Researcher: The target is the putative transcriptional regulator YobU from Thermaceae, or possibly one domain of it: MDKPVRTRESGFFVAGYEVRTSLALEQNPQTAKIPALWEKIERGELELLIPKRLAKGKPFGVYYNYAPEGSFSVLLGYQVMGQDDVPPGLSGLNVPGGWYLMFTAQGASPARVAQTWQHIRTYFAQSGAPQRAYTFDYEVYENSQRVSIFVAVR

The starting design is a 92-residue minibinder: GMSRKELRKKARKLLKELMKESGEEDKKEFKKFAKQLKEGISKKDAEKLLKKIEKKIMEFFSPAAIYLDPKEKKIILILAEMIEVLKELIAQ

A model of the two together, with the target as the first chain:
Amino acid sequence: MDKPVRTRESGFFVAGYEVRTSLALEQNPQTAKIPALWEKIERGELELLIPKRLAKGKPFGVYYNYAPEGSFSVLLGYQVMGQDDVPPGLSGLNVPGGWYLMFTAQGASPARVAQTWQHIRTYFAQSGAPQRAYTFDYEVYENSQRVSIFVAVR
Amino acid sequence: GMSRKELRKKARKLLKELMKESGEEDKKEFKKFAKQLKEGISKKDAEKLLKKIEKKIMEFFSPAAIYLDPKEKKIILILAEMIEVLKELIAQ
Repeated sequence: MDKPVRTRESGFFVAGYEVRTSLALEQNPQTAKIPALWEKIERGELELLIPKRLAKGKPFGVYYNYAPEGSFSVLLGYQVMGQDDVPPGLSGLNVPGGWYLMFTAQGASPARVAQTWQHIRTYFAQSGAPQRAYTFDYEVYENSQRVSIFVAVR
Repeated sequence: GMSRKELRKKARKLLKELMKESGEEDKKEFKKFAKQLKEGISKKDAEKLLKKIEKKIMEFFSPAAIYLDPKEKKIILILAEMIEVLKELIAQ
């Protein structure tokens, strides 16, 4: 397994669809909210709403507002310059700069990304691993063969 | 709603299920709480247990939670239910 890369990232702003969900809700396809959010993105409608996409128009998945009861927020969208570029009906989010570990998924399918997240959990469970900050974590869909996954660390 | 006694019994049952999937350090700590849940638990000790359960569920934060293996899914559901039961117990 490839070693993650410790990296200092600049802050950025994203615009997209947001949902609040939980670990428990995501265990059952009938209550899971993340797959439905991806369905909206796959229809291609979001790209039409956000014409001023930065980062070569690569999609972002951002996970934040982790709560102790297992709930968290998800925003799927695109990097934009700031709040002025967030269309009506969409959410905007400032992702702060800081230290991250970058992992790479070798493919952009949900299953490949999920396998990479399983590896990430195993990595952080090892003795001597850095501590996750549980502030912001995000995915950058580089292309059909690669997703960069940034996990905030202390 | 459930009575305080019913909530303690449910929390103890969930905690014993969690212990089956836990390492020895966690089992030792959870055995103490299981005894307290059986005999009567103070609000302060129920809050301590709640914080420990919350800390454990945070280890599972993953956007791809629906792809977890069956053992991990079982653990997440136990943890989530324990959080709800303990919050209700503390509120009484």

Where do they meet?

Modeller: The binder uses its third and fourth helices and the loop between them. In that loop, Phe61 lies among target Leu23, Tyr66, Gly70, Phe72 and Tyr134, while Pro63 rests against target Tyr63 and Trp117. Binder Glu72 forms a salt bridge with target Arg121.

Every structure and outcome here reflects a computed view of the interface, not a lab measurement. Edits are always made to the binder, on the best design so far, which we call the template.

Researcher: Does a design with Glu54Gln and Phe61Tyr show enhanced predicted affinity over the starting template?

Modeller: No, diminished. Binder position 54, in the third helix, touches target Pro68 either way. Tyr61 keeps the ring's packing partners, but trades a backbone hydrogen bond to target Arg132 for hydrogen bonds to the backbone of target Ala67, Gly70 and Ser71. Burying a hydroxyl may cost more than those bonds repay, though this design cannot separate the two edits.

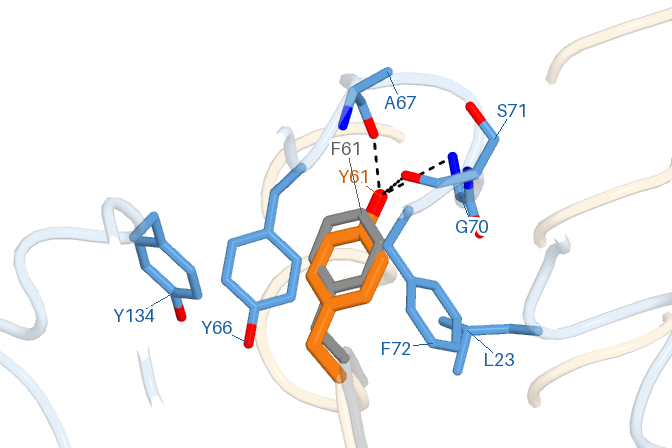
Phe61Tyr, with the old side chain gray, the new one orange and target residues blue, including Leu23, Tyr66, Phe72 and Tyr134. These views use one predicted model apiece and draw its polar contacts as dashes; the discussion ignores those that don't recur across predictions.

Researcher: Does binding get worse or better with Ser62His and Asp69Asn?

Modeller: Worse, the prediction says. Both sit in the binder's loop, where Ser62 hydrogen-bonds to target Arg121 and Asp69 grazes target Gln118. The edited binder cannot be placed reliably, so there are no new contacts to interpret, and either edit could be responsible.

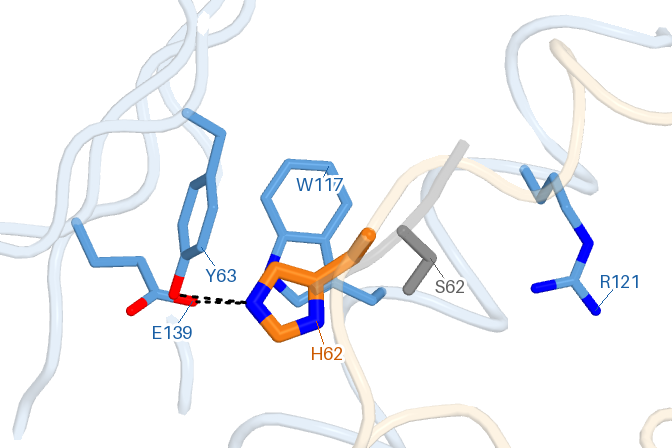
Ser62His beside target Tyr63, Trp117, Arg121 and Glu139.

Researcher: Estimate whether Glu54Gln alone improves, impairs or maintains binding.

Modeller: It likely maintains predicted binding, and the template stays. Glutamine has about the reach of glutamate and still meets target Pro68, so the charge seems dispensable. That points to Phe61Tyr as the liability in the earlier pair.

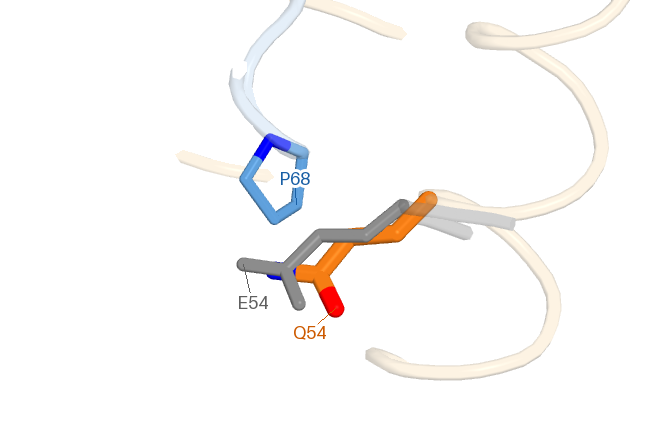
Glu54Gln next to target Pro68.

Researcher: How does binding shift, if at all, with Glu54Val?

Modeller: It is predicted to shift downward. Glutamate lies against target Pro68, whereas the valine design has no dependable placement. Valine is shorter and branches close to the backbone, so it may reach the proline poorly or suit the helix less well.

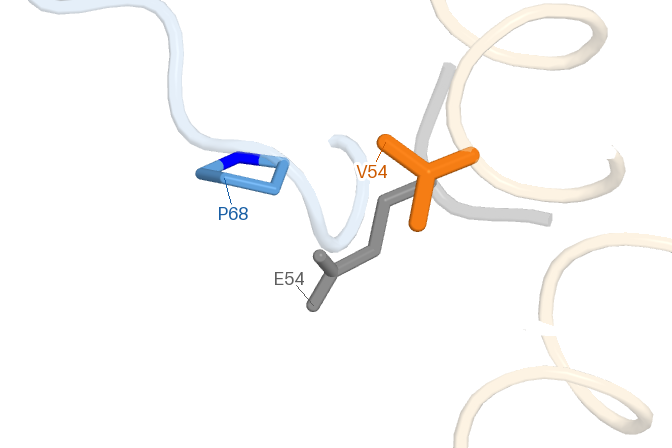
Glu54Val next to target Pro68.

Researcher: Does Ser62Thr enhance predicted affinity over the template?

Modeller: Yes, and this design becomes the template. Serine's hydrogen bond to target Arg121 goes, and threonine only brushes target Leu23, Phe72 and Trp117. Elsewhere, binder Glu59 gains a backbone hydrogen bond to target Arg121, binder Ala65 settles against target Glu26 and Gln27, and binder Ile57 leaves target Leu23. The extra methyl group may help by adjusting how the whole loop sits.

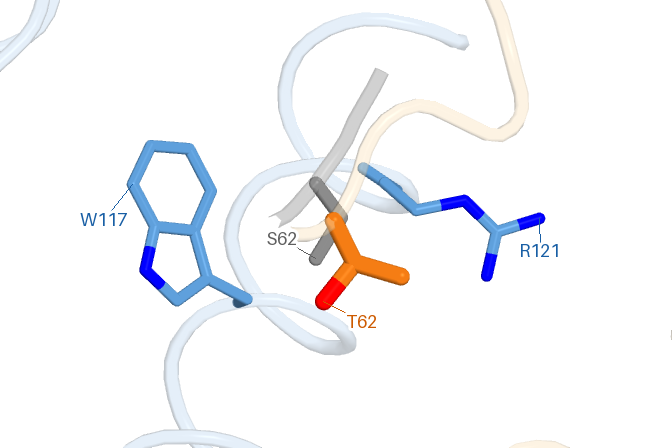
Ser62Thr with target Trp117 and Arg121.

Researcher: Is binding worse or better with Ile76Phe?

Modeller: Far worse, by the prediction. Binder Ile76, in the fourth helix, leans on target Leu23, and with phenylalanine no trustworthy arrangement emerges. Both side chains are hydrophobic, so shape is the likelier problem: a broad, rigid ring may not fit where isoleucine does.

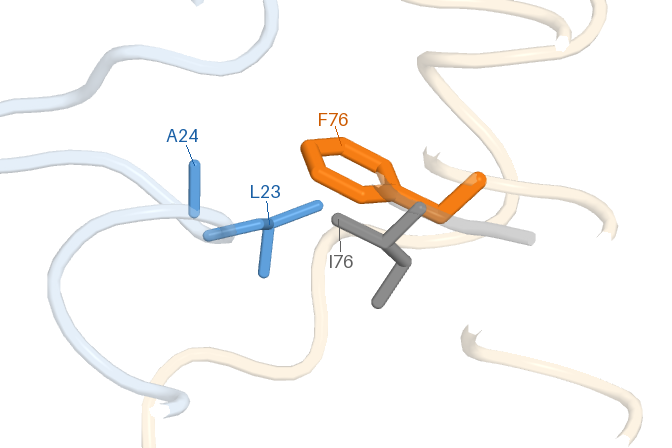
Ile76Phe near target Leu23 and Ala24.

Researcher: Would you expect Ala64Leu to improve, impair or maintain binding?

Modeller: It is expected to improve it, and it joins Ser62Thr in the template. Alanine at this loop position reaches only target Ala114, while leucine covers Pro110, Val113 and Ala114 on the same target helix. Covering more of that nonpolar patch plausibly outweighs the lost contact between binder Ile66 and target Gln27.

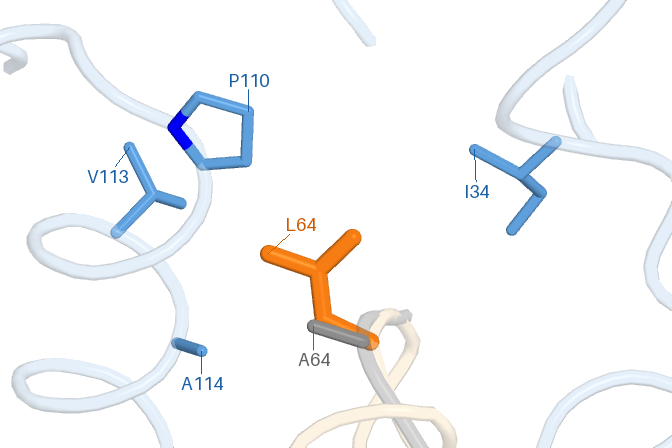
Ala64Leu with target Ile34, Pro110, Val113 and Ala114.

Researcher: Which way, if any, does Glu54His move binding?

Modeller: Sharply downward in the prediction. Histidine touches target Pro68 just as glutamate does, so the contacts don't explain the drop. Together with valine, it suggests that this position prefers a flexible polar side chain to a ring or an early branch.

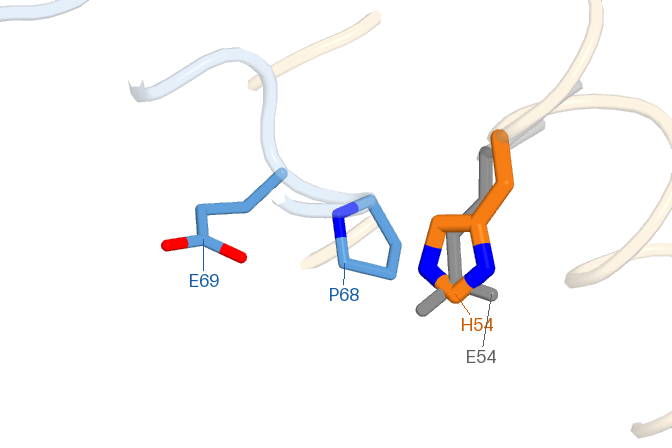
Glu54His beside target Pro68 and Glu69.

Researcher: Do Glu54Gln and Leu68Gln together enhance computed affinity?

Modeller: No, they diminish it. Binder position 54 stays on target Pro68. In the binder's loop, Leu68 skims target Gln118 and Arg121, but its replacement finds no lasting partner.

Nearby, binder Ile66 loses its backbone hydrogen bond with target Glu26 and its packing on target Pro29, and binder Ala65 leaves target Gln27. New contacts from binder Thr62 to target Trp117 and from binder Ile76 to target Gln27 apparently don't compensate.

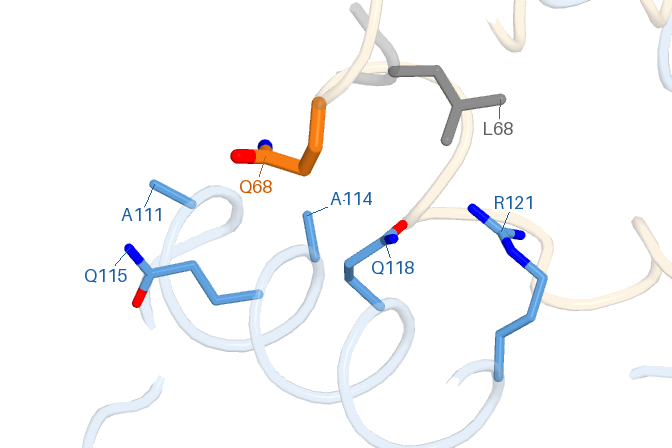
Leu68Gln near target Ala114, Gln115, Gln118 and Arg121.

Researcher: On this template, does Glu54Gln by itself make binding worse or better?

Modeller: Most likely neither, as modelled, so it isn't kept. The contact with target Pro68 persists. This implicates Leu68Gln in the preceding loss, perhaps because leucine supports the loop's shape despite making little contact with the target.

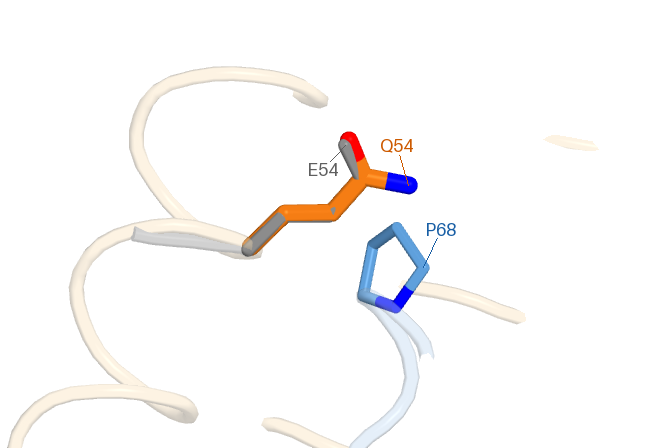
Glu54Gln and target Pro68.

Researcher: Estimate whether Phe61Gly improves, impairs or maintains binding.

Modeller: It likely impairs predicted binding, and severely. In the template, the ring nestles among target Leu23, Tyr66 and Phe72. With glycine, the binder's position becomes uncertain. Removing the side chain probably leaves that hydrophobic pocket empty and loosens the loop too.

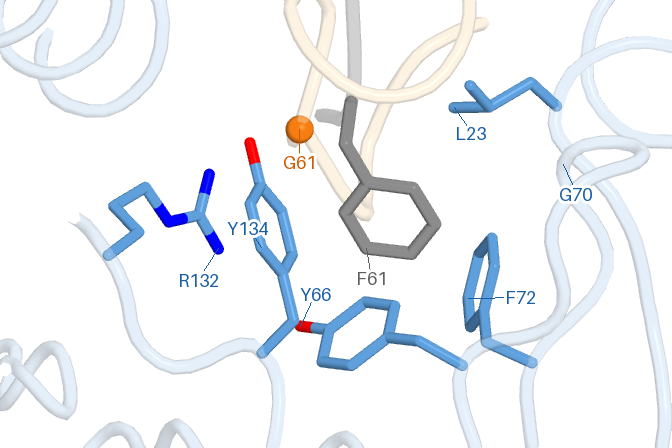
Phe61Gly among target Leu23, Tyr66, Phe72 and Tyr134.

Researcher: How does binding shift, if at all, with Lys38Glu?

Modeller: Predicted binding doesn't shift appreciably, and the template stays. This position is in the binder's second helix, where neither residue holds a contact with the target, which may be why reversing the charge is tolerated. Binder Phe60 loses its packing against target Arg121 at no evident cost.

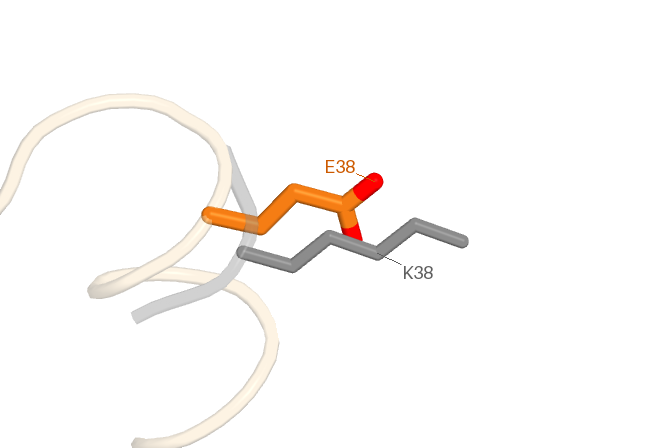
Lys38Glu, with no target residue close enough to be drawn.

Researcher: Does Phe61Tyr alone show enhanced affinity over the template?

Modeller: No, predicted affinity is diminished. Tyrosine retains target Leu23, Tyr66 and Phe72, adds packing on target Gly70, and again hydrogen-bonds to the backbone of target Ala67, Gly70 and Ser71. Extra contacts need not mean a better design. The hydroxyl must give up water to enter, and it may also nudge the ring from its preferred seat.

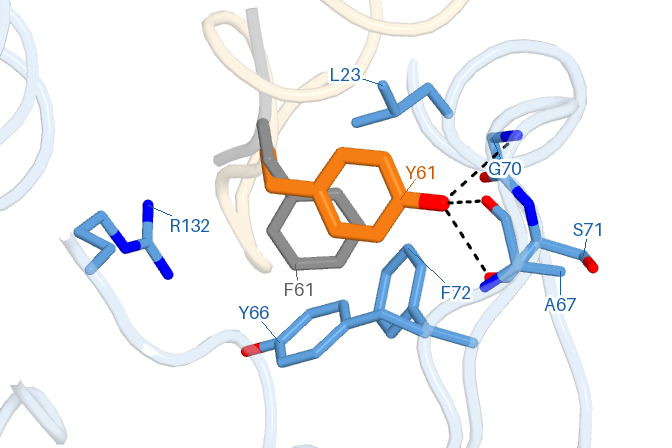
Phe61Tyr with target Leu23, Tyr66, Ala67, Gly70, Ser71 and Phe72.

Researcher: Does binding get worse or better with Phe61Leu and Lys73Tyr?

Modeller: Much worse, according to the prediction. Binder Phe61 sits against target Leu23, Tyr66 and Phe72, while binder Lys73, in the fourth helix, lies along target Gln27 and hydrogen-bonds to its backbone. The new design has no reliable placement. Leucine may underfill the pocket and tyrosine may fail to replace lysine's bond, but the blame can't be divided.

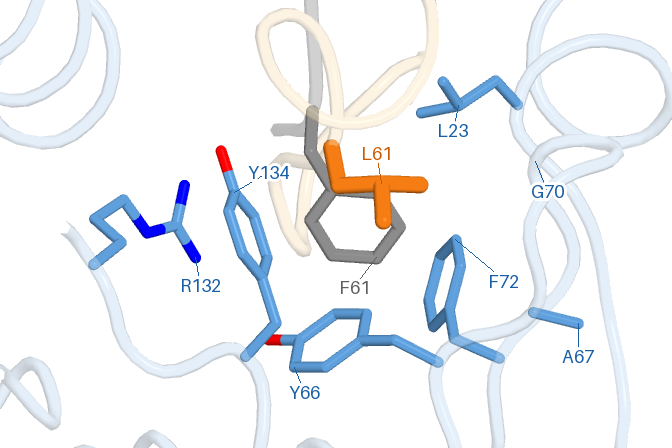
Phe61Leu among target Leu23, Tyr66, Phe72 and Tyr134.

Researcher: Do you expect Glu54Gln with Phe60Leu to improve, impair or maintain binding?

Modeller: The pair likely improves predicted binding, and both edits enter the template. Binder position 54 remains on target Pro68. At the end of the binder's third helix, Phe60 presses against target Arg121, whereas leucine only grazes target Leu23 and Arg121.

Glu54Gln alone is neutral on the same template, so Phe60Leu appears to make the difference, at least in its company. Lighter contact doesn't readily explain a gain, though a smaller side chain might let the adjoining loop settle more easily.

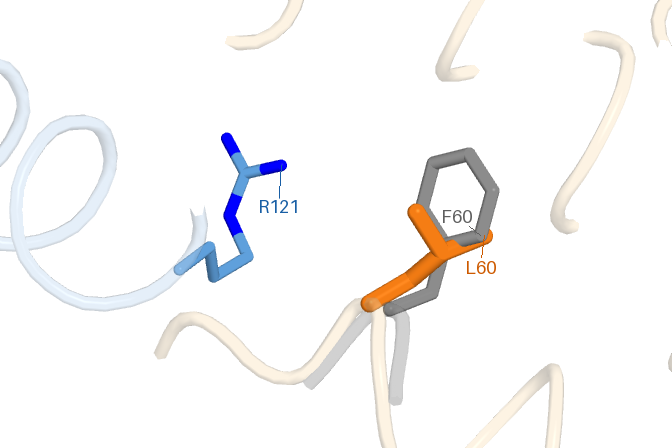
Phe60Leu beside target Arg121.

Researcher: What shift in binding, if any, comes with Glu72Met?

Modeller: A large downward one is predicted. Glutamate, in the binder's fourth helix, forms the salt bridge with target Arg121, while uncharged methionine hardly reaches that arginine. Binder Leu68 gains packing on target Gln118, but that seems a poor exchange for the charge pair.

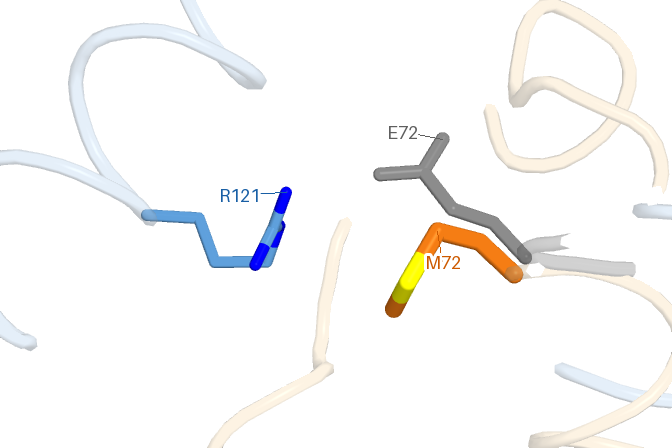
Glu72Met beside target Arg121.

Researcher: Does Ile66Phe enhance modelled affinity over the template?

Modeller: No, it diminishes it. This loop position keeps its backbone-to-backbone hydrogen bond with target Glu26 and its contact with target Pro29, and the ring also reaches target Gln27 and Pro35. Those contacts don't account for the loss, although the added bulk may strain the loop.

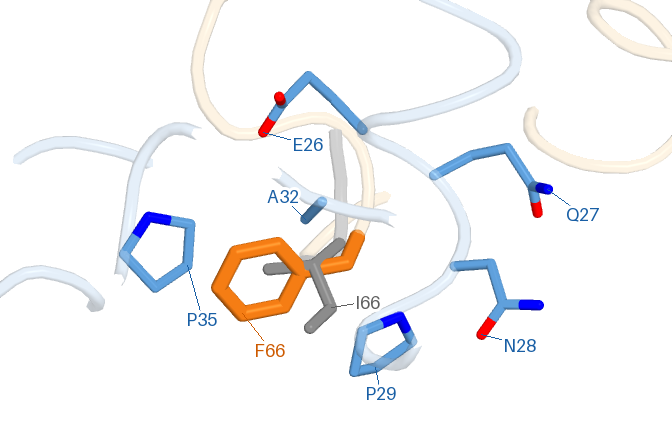
Ile66Phe with target Glu26, Gln27, Pro29 and Pro35.

Researcher: Which design comes out best overall?

Modeller: The one carrying Glu54Gln, Phe60Leu, Ser62Thr and Ala64Leu. It is predicted to bind far better than the start, and its interface is modelled with confidence.

Its sequence is: GMSRKELRKKARKLLKELMKESGEEDKKEFKKFAKQLKEGISKKDAEKLLKKIQKKIMELFTPLAIYLDPKEKKIILILAEMIEVLKELIAQ

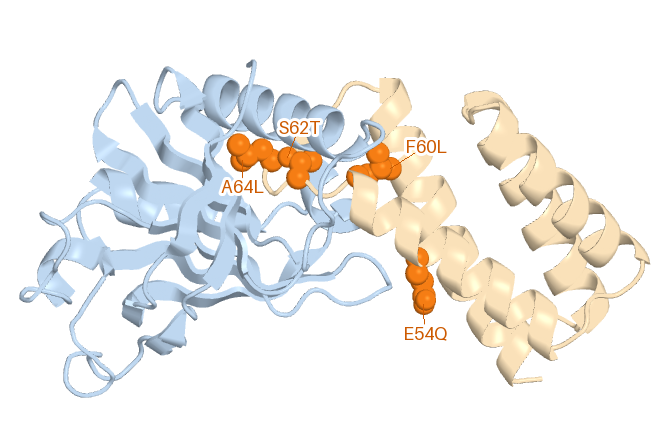
The whole final complex, with the target pale blue, the binder pale orange and the side chains that differ from the start as orange spheres.

Researcher: What does this target want from a binder?

Modeller: The predictions favor a closely fitted, largely hydrophobic loop. Binder position 61 does best as phenylalanine, which ends up among target Tyr63, Tyr66, Phe72 and Trp117, with binder Pro63 alongside. Leucine at binder position 64 covers target Pro110, Val113 and Ala114, a patch that binder Tyr67 also touches. In the binder, Thr62 and apparently Leu60 and Leu68 are favored despite little direct contact, perhaps for shaping the loop.

Around that core, they favor glutamate at binder position 72 to pair with target Arg121, and glutamate or glutamine at 54 against target Pro68. The best design also retains hydrogen bonds from binder Ile66 and Lys73 to the backbone of target Glu26 and Gln27, respectively.

They argue against swapping the binder's isoleucines at 66 and 76 for phenylalanine, putting tyrosine or glycine at 61, placing valine or histidine at 54, or giving up the salt bridge at 72.